Student: The target is a DUF365 domain-containing protein from Methanosarcinales: MTLSSPFAVIYPLPSHLASRILNGKKSVFVKYPTHETISPKLASCKKLLFYISSSNKEIAGEADIVSIKLMILSDGVSEYGNRLFLTGDELREYSGGRDNKKMMVFVLGEIAKYPEAKCLGRGITMVGEYMSKEEYDDLVGDLI

The starting nanobody, numbered sequentially along its chain, is: EVQLVESGGGLVQAGGSLRLSCVASGITLSGLTLAWYRQPPGNERDWVATILDDETVYADSVKGRFTVSRDNAKNTLYLQMNSLEPEDTATYYCWDYNNRIWGQGTLVTVSS

Predicted structure:
């Protein structure tokens, strides 16, 4: 018997960075993983949900995960350019000397900001959290 | 220099089984995130299954029928396909997420 696959992954972002994606200006999200790998659970996810890194415990929107790739910073900049949610300078600062380590690159589609943020009711750490289809439907179901 | 080569495809009757192999050269598969994808004729590539170490996840359309596994000593990724259906007809590709390498593909045809 295989492990149950999640439907969505939730990652925290500061409000101003989440805005760049949810307002439709940016469509490529990146994150340095603990190891240079993509877990099978993450690879199975259909949705990325954006948790605002405030005490509100709220999710402001979602996107479809079109693909997840592992690549170094320079390849990400070369391939995606101004679609990246961070500028080149911001990405180099975020890398913190990890420029030659592979980051996860999420290509996003069907980006949707919720008319009202959804209360998750619990905090999310920077490693993120998986969500089942049932939990996703309970959270955002008919409201989208 | 670095290659993934699929084999084991062919023509099979509905309800039959095949085992696909993906042999790596120039890289070691241990510790990598690996997947099988398939491309039905005239369609886009669809995800089938992903494996990292002991952890596996499957597309809903293949759960219970397909099993992905890895033999590190042979540097080979496998896809065991049972209870094949005509809609499983596709070219099957292995994918290395870490190095972003596709195999060349192996064709599976399932006749009714």
């Amino acid at each position: 018997m295989t492990l149950s696959s999640p439907f969505a992954v939730i990652y925290p972002l500061p409000s101003h960075l989440a805005s760049r994606i949810l307002n439709g200006k940016k469509s490529v999200f990146v994150k340095y993983p603990t190891h240079e790998t993509i877990s099978p659970k993450l690879a199975s996810c259909k949705k990325l949900l954006f948790y605002i890194s405030s005490s509100n415990k709220e999710i402001a929107g979602e996107a479809d995960i079109v693909s997840i790739k592992l690549m170094i910073l320079s390849d990400g900049v070369s391939e995606y350019g101004n679609r990246l949610f961070l500028t080149g300078d911001e990405l180099r600062e975020y890398s913190g000397g990890r420029d030659n380590k592979k980051m996860m690159v999420f290509v996003l589609g069907e980006i949707a900001k919720y008319p009202e943020a959804k209360c998750l009711g619990r905090g999310i750490t920077m490693v993120g959290e998986y969500m089942s289809k049932e939990e996703y439907d309970d959270l955002v179901g008919d409201l989208i | 220099e670095v290659q993934l080569v699929e084999s084991g495809g062919g023509l099979v009757q509905a309800g039959g089984s095949l085992r696909l192999s993906c042999v790596a050269s120039g890289i070691t598969l241990s510790g990598l995130t690996l997947a099988w994808y398939r491309q039905p004729p005239g369609n886009e590539r669809d995800w089938v299954a992903t494996i990292l170490d002991d952890e596996t996840v499957y597309a809903d359309s293949v759960k219970g029928r397909f099993t992905v596994s890895r033999d590190n000593a042979k540097n080979t990724l496998y896809l065991q396909m049972n209870s094949l259906e005509p809609e499983d007809t596709a070219t099957y590709y292995c994918w290395d997420y870490n190095n972003r390498i596709w195999g060349q593909g192996t064709l599976v045809t399932v006749s009714s």

Tutor: All structures and outcomes here are computed rather than measured, with each effect judged by comparing predicted interfaces.

Student: What does Tyr97→His do in the binder's CDR3?

Tutor: Predicted affinity falls sharply. Tyr97 rests against the target's Ile38 and Ala43, whereas the histidine mutant cannot be placed reliably on the target. A smaller, more polar ring probably covers those hydrophobic side chains less well.

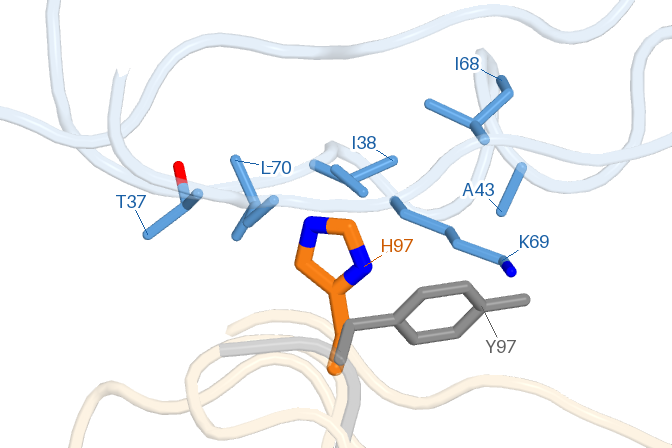
Tyr97→His laid onto the reference pose near target Ile38, Ala43 and Leu70, with the old side chain gray, the new one orange and target residues blue. In every panel, a dashed line is a polar contact in that particular model; the discussion ignores those that don't recur across predictions.

Student: And Thr56→Ile, in CDR2?

Tutor: This mutant is predicted to bind better and becomes the reference. Thr56 only grazes target Pro40, and Ile56 has no consistent contact, although binder Lys63 gains a hydrogen bond to target Ser5. The contacts at position 56 don't explain the improvement, so the effect may be indirect.

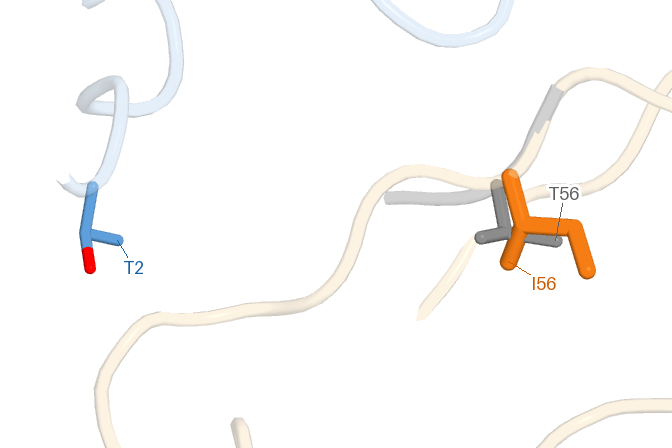
Thr56→Ile, with target Thr2.

Student: What about Asn98→Asp, in CDR3?

Tutor: It is expected to reduce affinity greatly. Asn98 hydrogen-bonds to the backbone of target Glu36, lies against target Leu70 and uses its own backbone to bond with target Lys102. With aspartate, no dependable binding arrangement emerges. Aspartate has nearly the same shape but lacks the amide's hydrogen-bond donor, which may be what the Glu36 backbone needs. It also brings negative charge near that acidic residue.

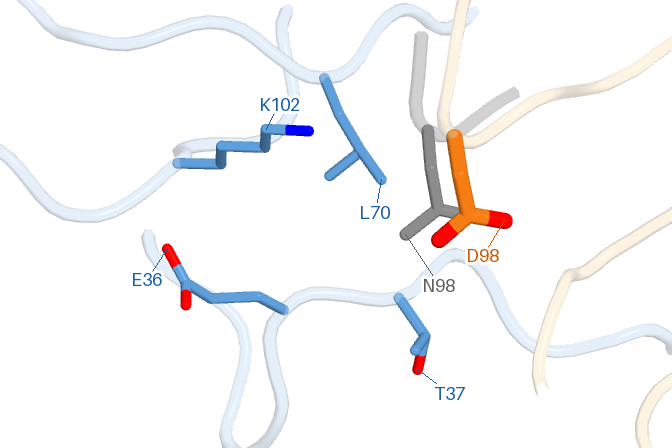
Asn98→Asp, with target Glu36, Thr37, Leu70 and Lys102.

Student: How does Tyr97→Asp fare?

Tutor: It is far inferior by the score, and its position on the target is uncertain. A short, charged side chain replaces the ring that covers target Ile38 and Ala43. As with histidine, the likely problem is a poorer match to that nonpolar surface.

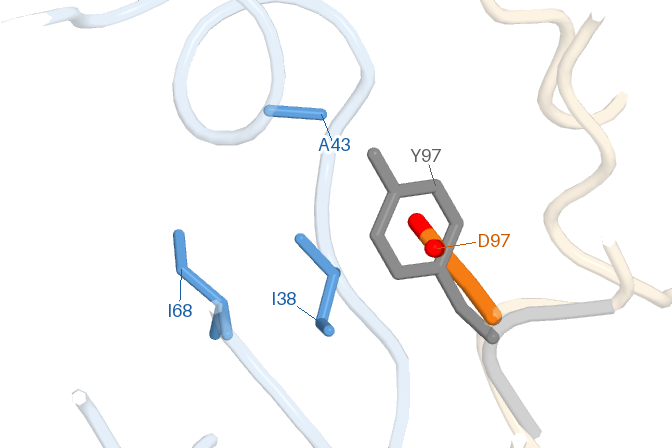
Tyr97→Asp laid onto the reference pose, with target Ile38, Ala43 and Ile68.

Student: Suppose Ile51→Tyr in CDR2 comes together with Asn98→Ser.

Tutor: The pair is predicted to be very harmful, and the modelled complex becomes unreliable. Ile51 hardly reaches target Pro40, but a bulky tyrosine could disturb the loop around it. Serine may be too short to reproduce Asn98's bond to the target's Glu36 backbone and its packing on Leu70. Either mutation could be responsible.

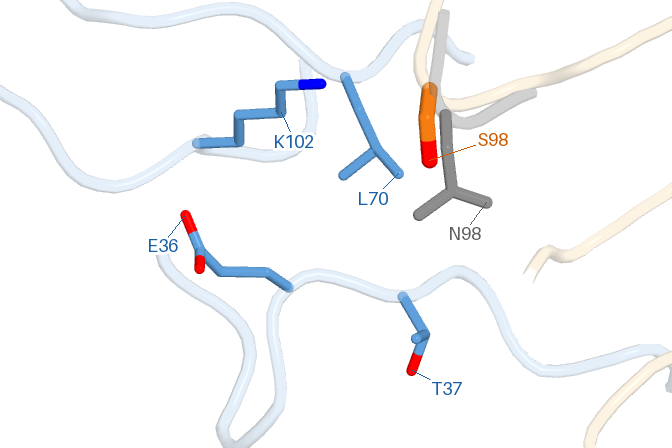
Asn98→Ser laid onto the reference pose, with target Glu36, Thr37, Leu70 and Lys102.

Student: What happens in CDR1 with Thr33→Phe?

Tutor: The mutant is predicted to bind much worse. Thr33 both nestles against target Ile38 and hydrogen-bonds to its backbone, while the phenylalanine version finds no convincing fit. The ring has no hydroxyl for that bond and is probably too large for such close quarters.

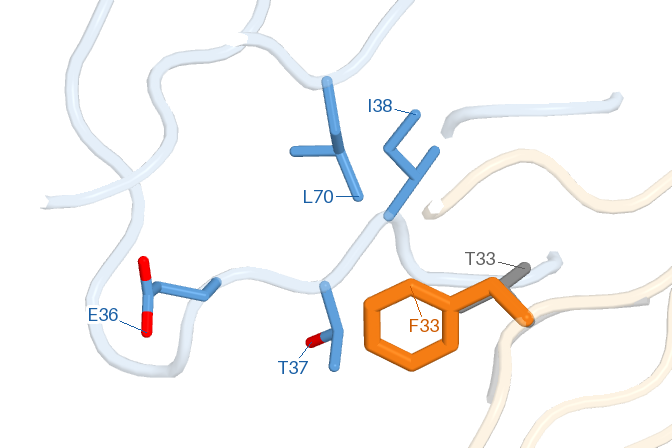
Thr33→Phe laid onto the reference pose, with target Glu36, Thr37, Ile38 and Leu70.

Student: And Thr50→Ile, in CDR2?

Tutor: Predicted affinity drops steeply, with no trustworthy placement for the mutant. Thr50 sits against Pro40 and Ala43 in a target helix. Isoleucine would seem to suit these nonpolar partners, but it is longer than threonine, and the space may be too tight.

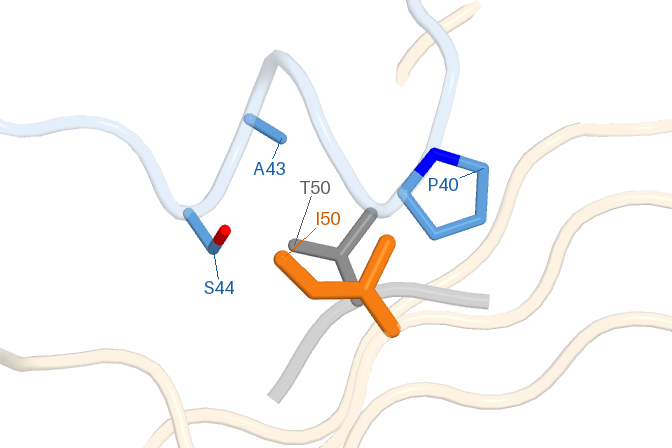
Thr50→Ile, with target Pro40, Ala43 and Ser44.

Student: What comes of Leu32→Asn in CDR1 with Arg100→Ala in CDR3?

Tutor: Together they are predicted to be harmless but no real help, so the reference stays. Position 32 has no lasting contact either way. Arg100 lies along target Lys69 and Met71, hydrogen-bonds to the Leu70 backbone and forms salt bridges with Asp75 and Glu79. Alanine keeps only the Lys69 contact.

Elsewhere, binder Asp54 and Ile56 gain backbone bonds to target Met1, binder Glu55 shifts from target Pro40 to Leu3, and binder Lys63 loses target Ser5. The gains may offset the losses, or the arginine may matter less than its contacts suggest.

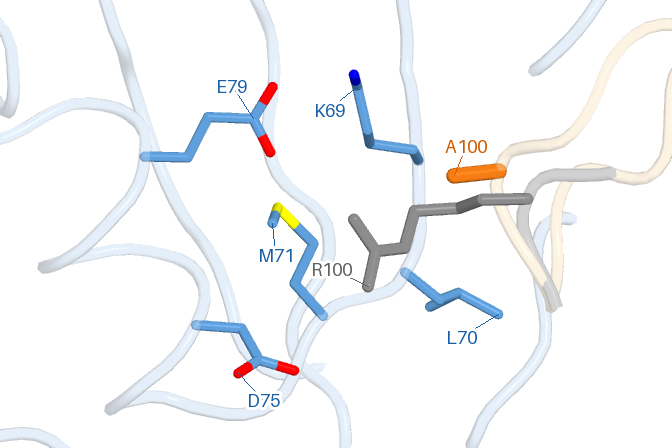
Arg100→Ala, with target Lys69, Leu70, Met71, Asp75 and Glu79.

Student: How about Tyr97→Gly and Asn99→Gly, both in CDR3?

Tutor: These are expected to reduce affinity severely, and the mutant has no well-defined place on the target. The ring covering target Ile38 and Ala43 is gone, as is Asn99's faint contact with target Lys102. The glycines could also loosen the loop. Losing tyrosine fits the earlier results at 97, though this pair doesn't isolate it.

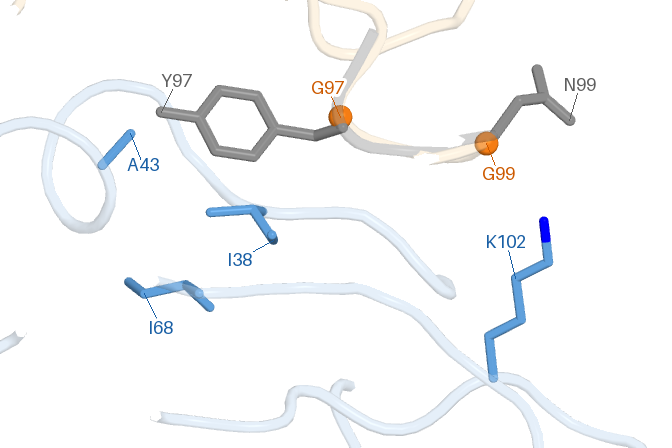
Tyr97→Gly and Asn99→Gly laid onto the reference pose, with target Ile38, Ala43, Ile68 and Lys102.

Student: What does Gly31→Leu do in CDR1?

Tutor: It is predicted to be strongly harmful, leaving the binding arrangement in doubt. Gly31 merely brushes target Thr37, so the contacts explain little. Glycine allows backbone angles that leucine disfavors, and the loop may depend on them.

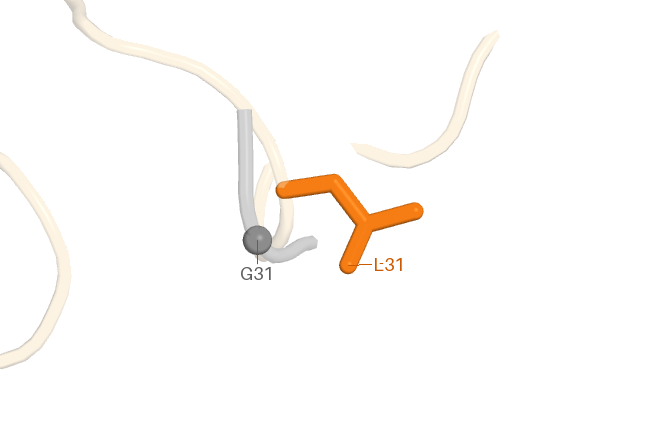
Gly31→Leu, with no target residue close enough to be drawn.

Student: And Trp95→Tyr with Arg100→Gly, both in CDR3?

Tutor: Predicted affinity rises, and this mutant becomes the reference, keeping Ile56. Trp95 has no stable target contact, whereas Tyr95 hydrogen-bonds to the backbone of target Ile68. Gly100 gives up the arginine's network, salt bridges included, and only skims target Lys69. Binder Tyr97 gains a backbone-to-backbone bond with target Leu70, while binder Lys63 loses its bond to target Ser5.

The tyrosine hydroxyl and the room left by glycine may both help CDR3 settle against this target strand, but their shares can't be separated.

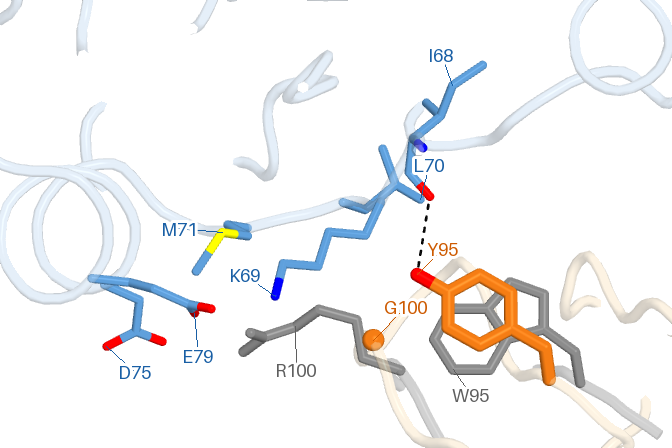
Trp95→Tyr and Arg100→Gly, with target Ile68, Lys69, Leu70, Asp75 and Glu79.

Student: What about Thr33→Pro?

Tutor: By the score it is far inferior, and no credible complex results. Proline is compact, but like phenylalanine it cannot supply threonine's hydroxyl to the backbone of target Ile38. It also constrains the binder's own backbone. Both substitutions suggest that this hydrogen bond matters.

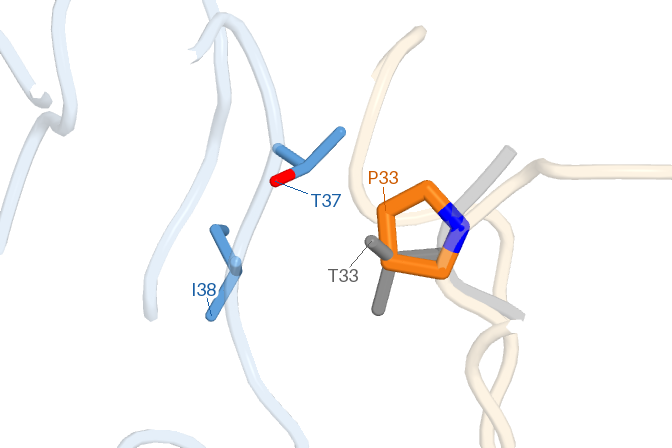
Thr33→Pro, with target Thr37 and Ile38.

Student: How do Thr50→Val and Tyr58→Ile fare together in CDR2?

Tutor: They are expected to enhance affinity greatly, and both are carried into the new reference. Val50 keeps threonine's packing on target Pro40 and Ala43. Tyr58 has no persistent contact, and Ile58 only lightly touches target Thr2 and Ser5. In the binder's framework, Asp46 gains a salt bridge with target Lys46, and Trp47 now leans on target Ser5 and hydrogen-bonds to the Ser44 backbone. Binder Val57 loses contact with target Lys41.

Valine is about threonine's size but nonpolar, so it plausibly suits a space that isoleucine overfills. Still, Ile58 arrives with it, and neither can take the credit alone.

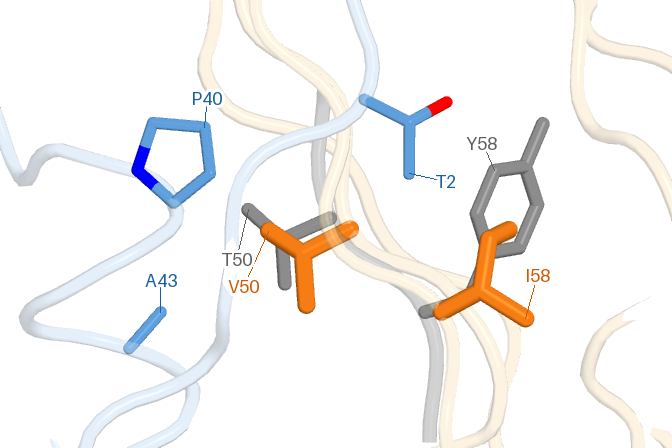
Thr50→Val and Tyr58→Ile, with target Thr2, Pro40 and Ala43.

Student: What happens with Leu52→Asn and Glu55→Trp, also in CDR2?

Tutor: This mutant is predicted to bind far worse. Asn52 still meets target Pro40, as leucine does. Trp55 retains glutamate's contacts with target Leu3 and Pro40 and adds Met1, but binder Val57 loses its hold on Leu3. A polar amide may be a poor partner for proline, or tryptophan may crowd the target's N-terminus. The contacts don't settle which.

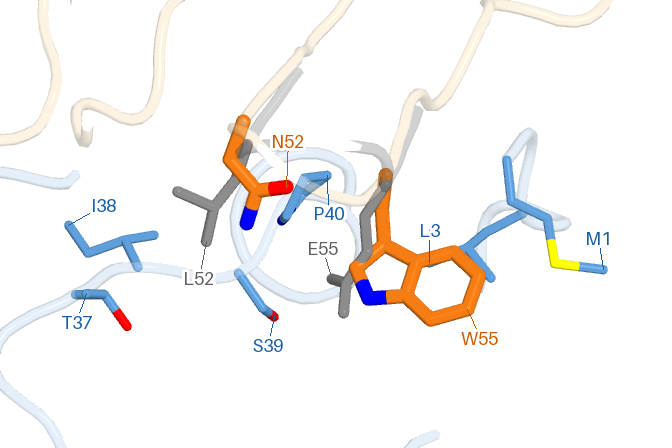
Leu52→Asn and Glu55→Trp, with target Met1, Leu3, Thr37 and Pro40.

Student: And Asp54→Thr, in the same loop?

Tutor: It brings a large fall in predicted affinity. Asp54 makes a backbone-to-backbone bond with target Met1, while Thr54 holds no regular contact. Other links go too: binder Trp47 with target Ser5, binder Val57 with target Leu3, and binder Tyr97's backbone bond with target Leu70. Since the bond at 54 involves only backbone, branched threonine may act by altering the loop's shape and shifting the whole binder.

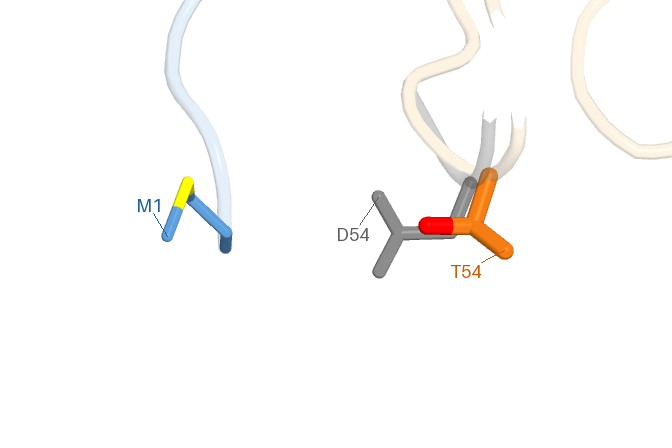
Asp54→Thr, with target Met1.

Student: What about Tyr95→Lys with Gly100→Asp?

Tutor: The combination is inferior by the score, so the reference stays. Lys95 loses tyrosine's bond to the backbone of target Ile68. Asp100 gains packing and a salt bridge with target Lys69, and binder Val57 regains target Lys41. However, binder Tyr97 loses its backbone bond to target Leu70, and binder Asn98 and Asn99 lose their hydrogen bonds to target Lys102. The new charge pair apparently cannot make up for a less well anchored CDR3, whichever mutation causes that.

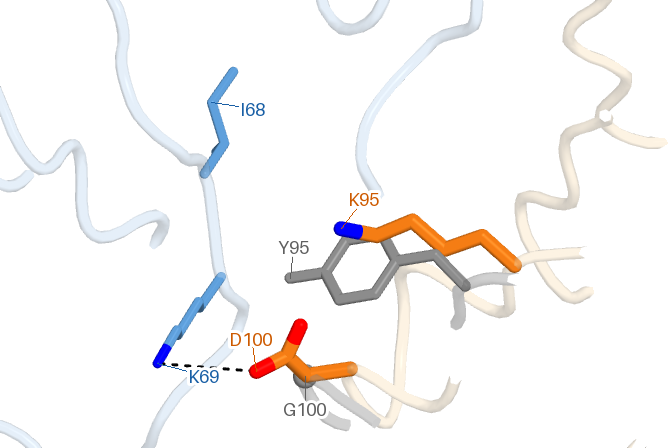
Tyr95→Lys and Gly100→Asp, with target Ile68 and Lys69.

Student: Which design is best overall?

Tutor: The one carrying Thr50→Val, Thr56→Ile, Tyr58→Ile, Trp95→Tyr and Arg100→Gly. It is predicted to bind far better than the starting nanobody, and its interface is modelled with confidence.

Its sequence is: EVQLVESGGGLVQAGGSLRLSCVASGITLSGLTLAWYRQPPGNERDWVAVILDDEIVIADSVKGRFTVSRDNAKNTLYLQMNSLEPEDTATYYCYDYNNGIWGQGTLVTVSS

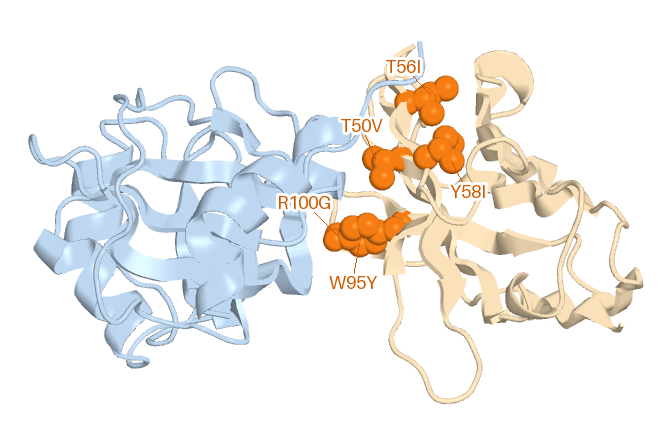
The whole final complex, with the target pale blue, the binder pale orange and the side chains that differ from the start as orange spheres.

Student: So what does this target want from a binder?

Tutor: The predictions favor close nonpolar packing on the target's Ile38, Pro40 and Ala43, surrounded by hydrogen bonds to its backbone. On the binder, that means aromatic Tyr97, a compact side chain such as valine at 50, and leucine retained at 52. Thr33's hydroxyl and Asn98's neutral amide appear important, and Tyr95, paired with Gly100, reaches the backbone of target Ile68.

They also favor a CDR2 that lies along the target's N-terminus, with backbone bonds from binder Asp54 and Ile56 and packing from Glu55 and Val57. The framework adds Trp47 against target Ser5 and Ser44, and Asp46 opposite target Lys46.

The predictions argue against small or charged replacements for binder Tyr97, acid at 98, losing the hydroxyl at 33, extra length at 50, leucine at 31 and threonine at 54. Salt bridges from binder position 100 appear dispensable, and the modelled outcomes favor preserving the snug core and backbone bonds over adding one there.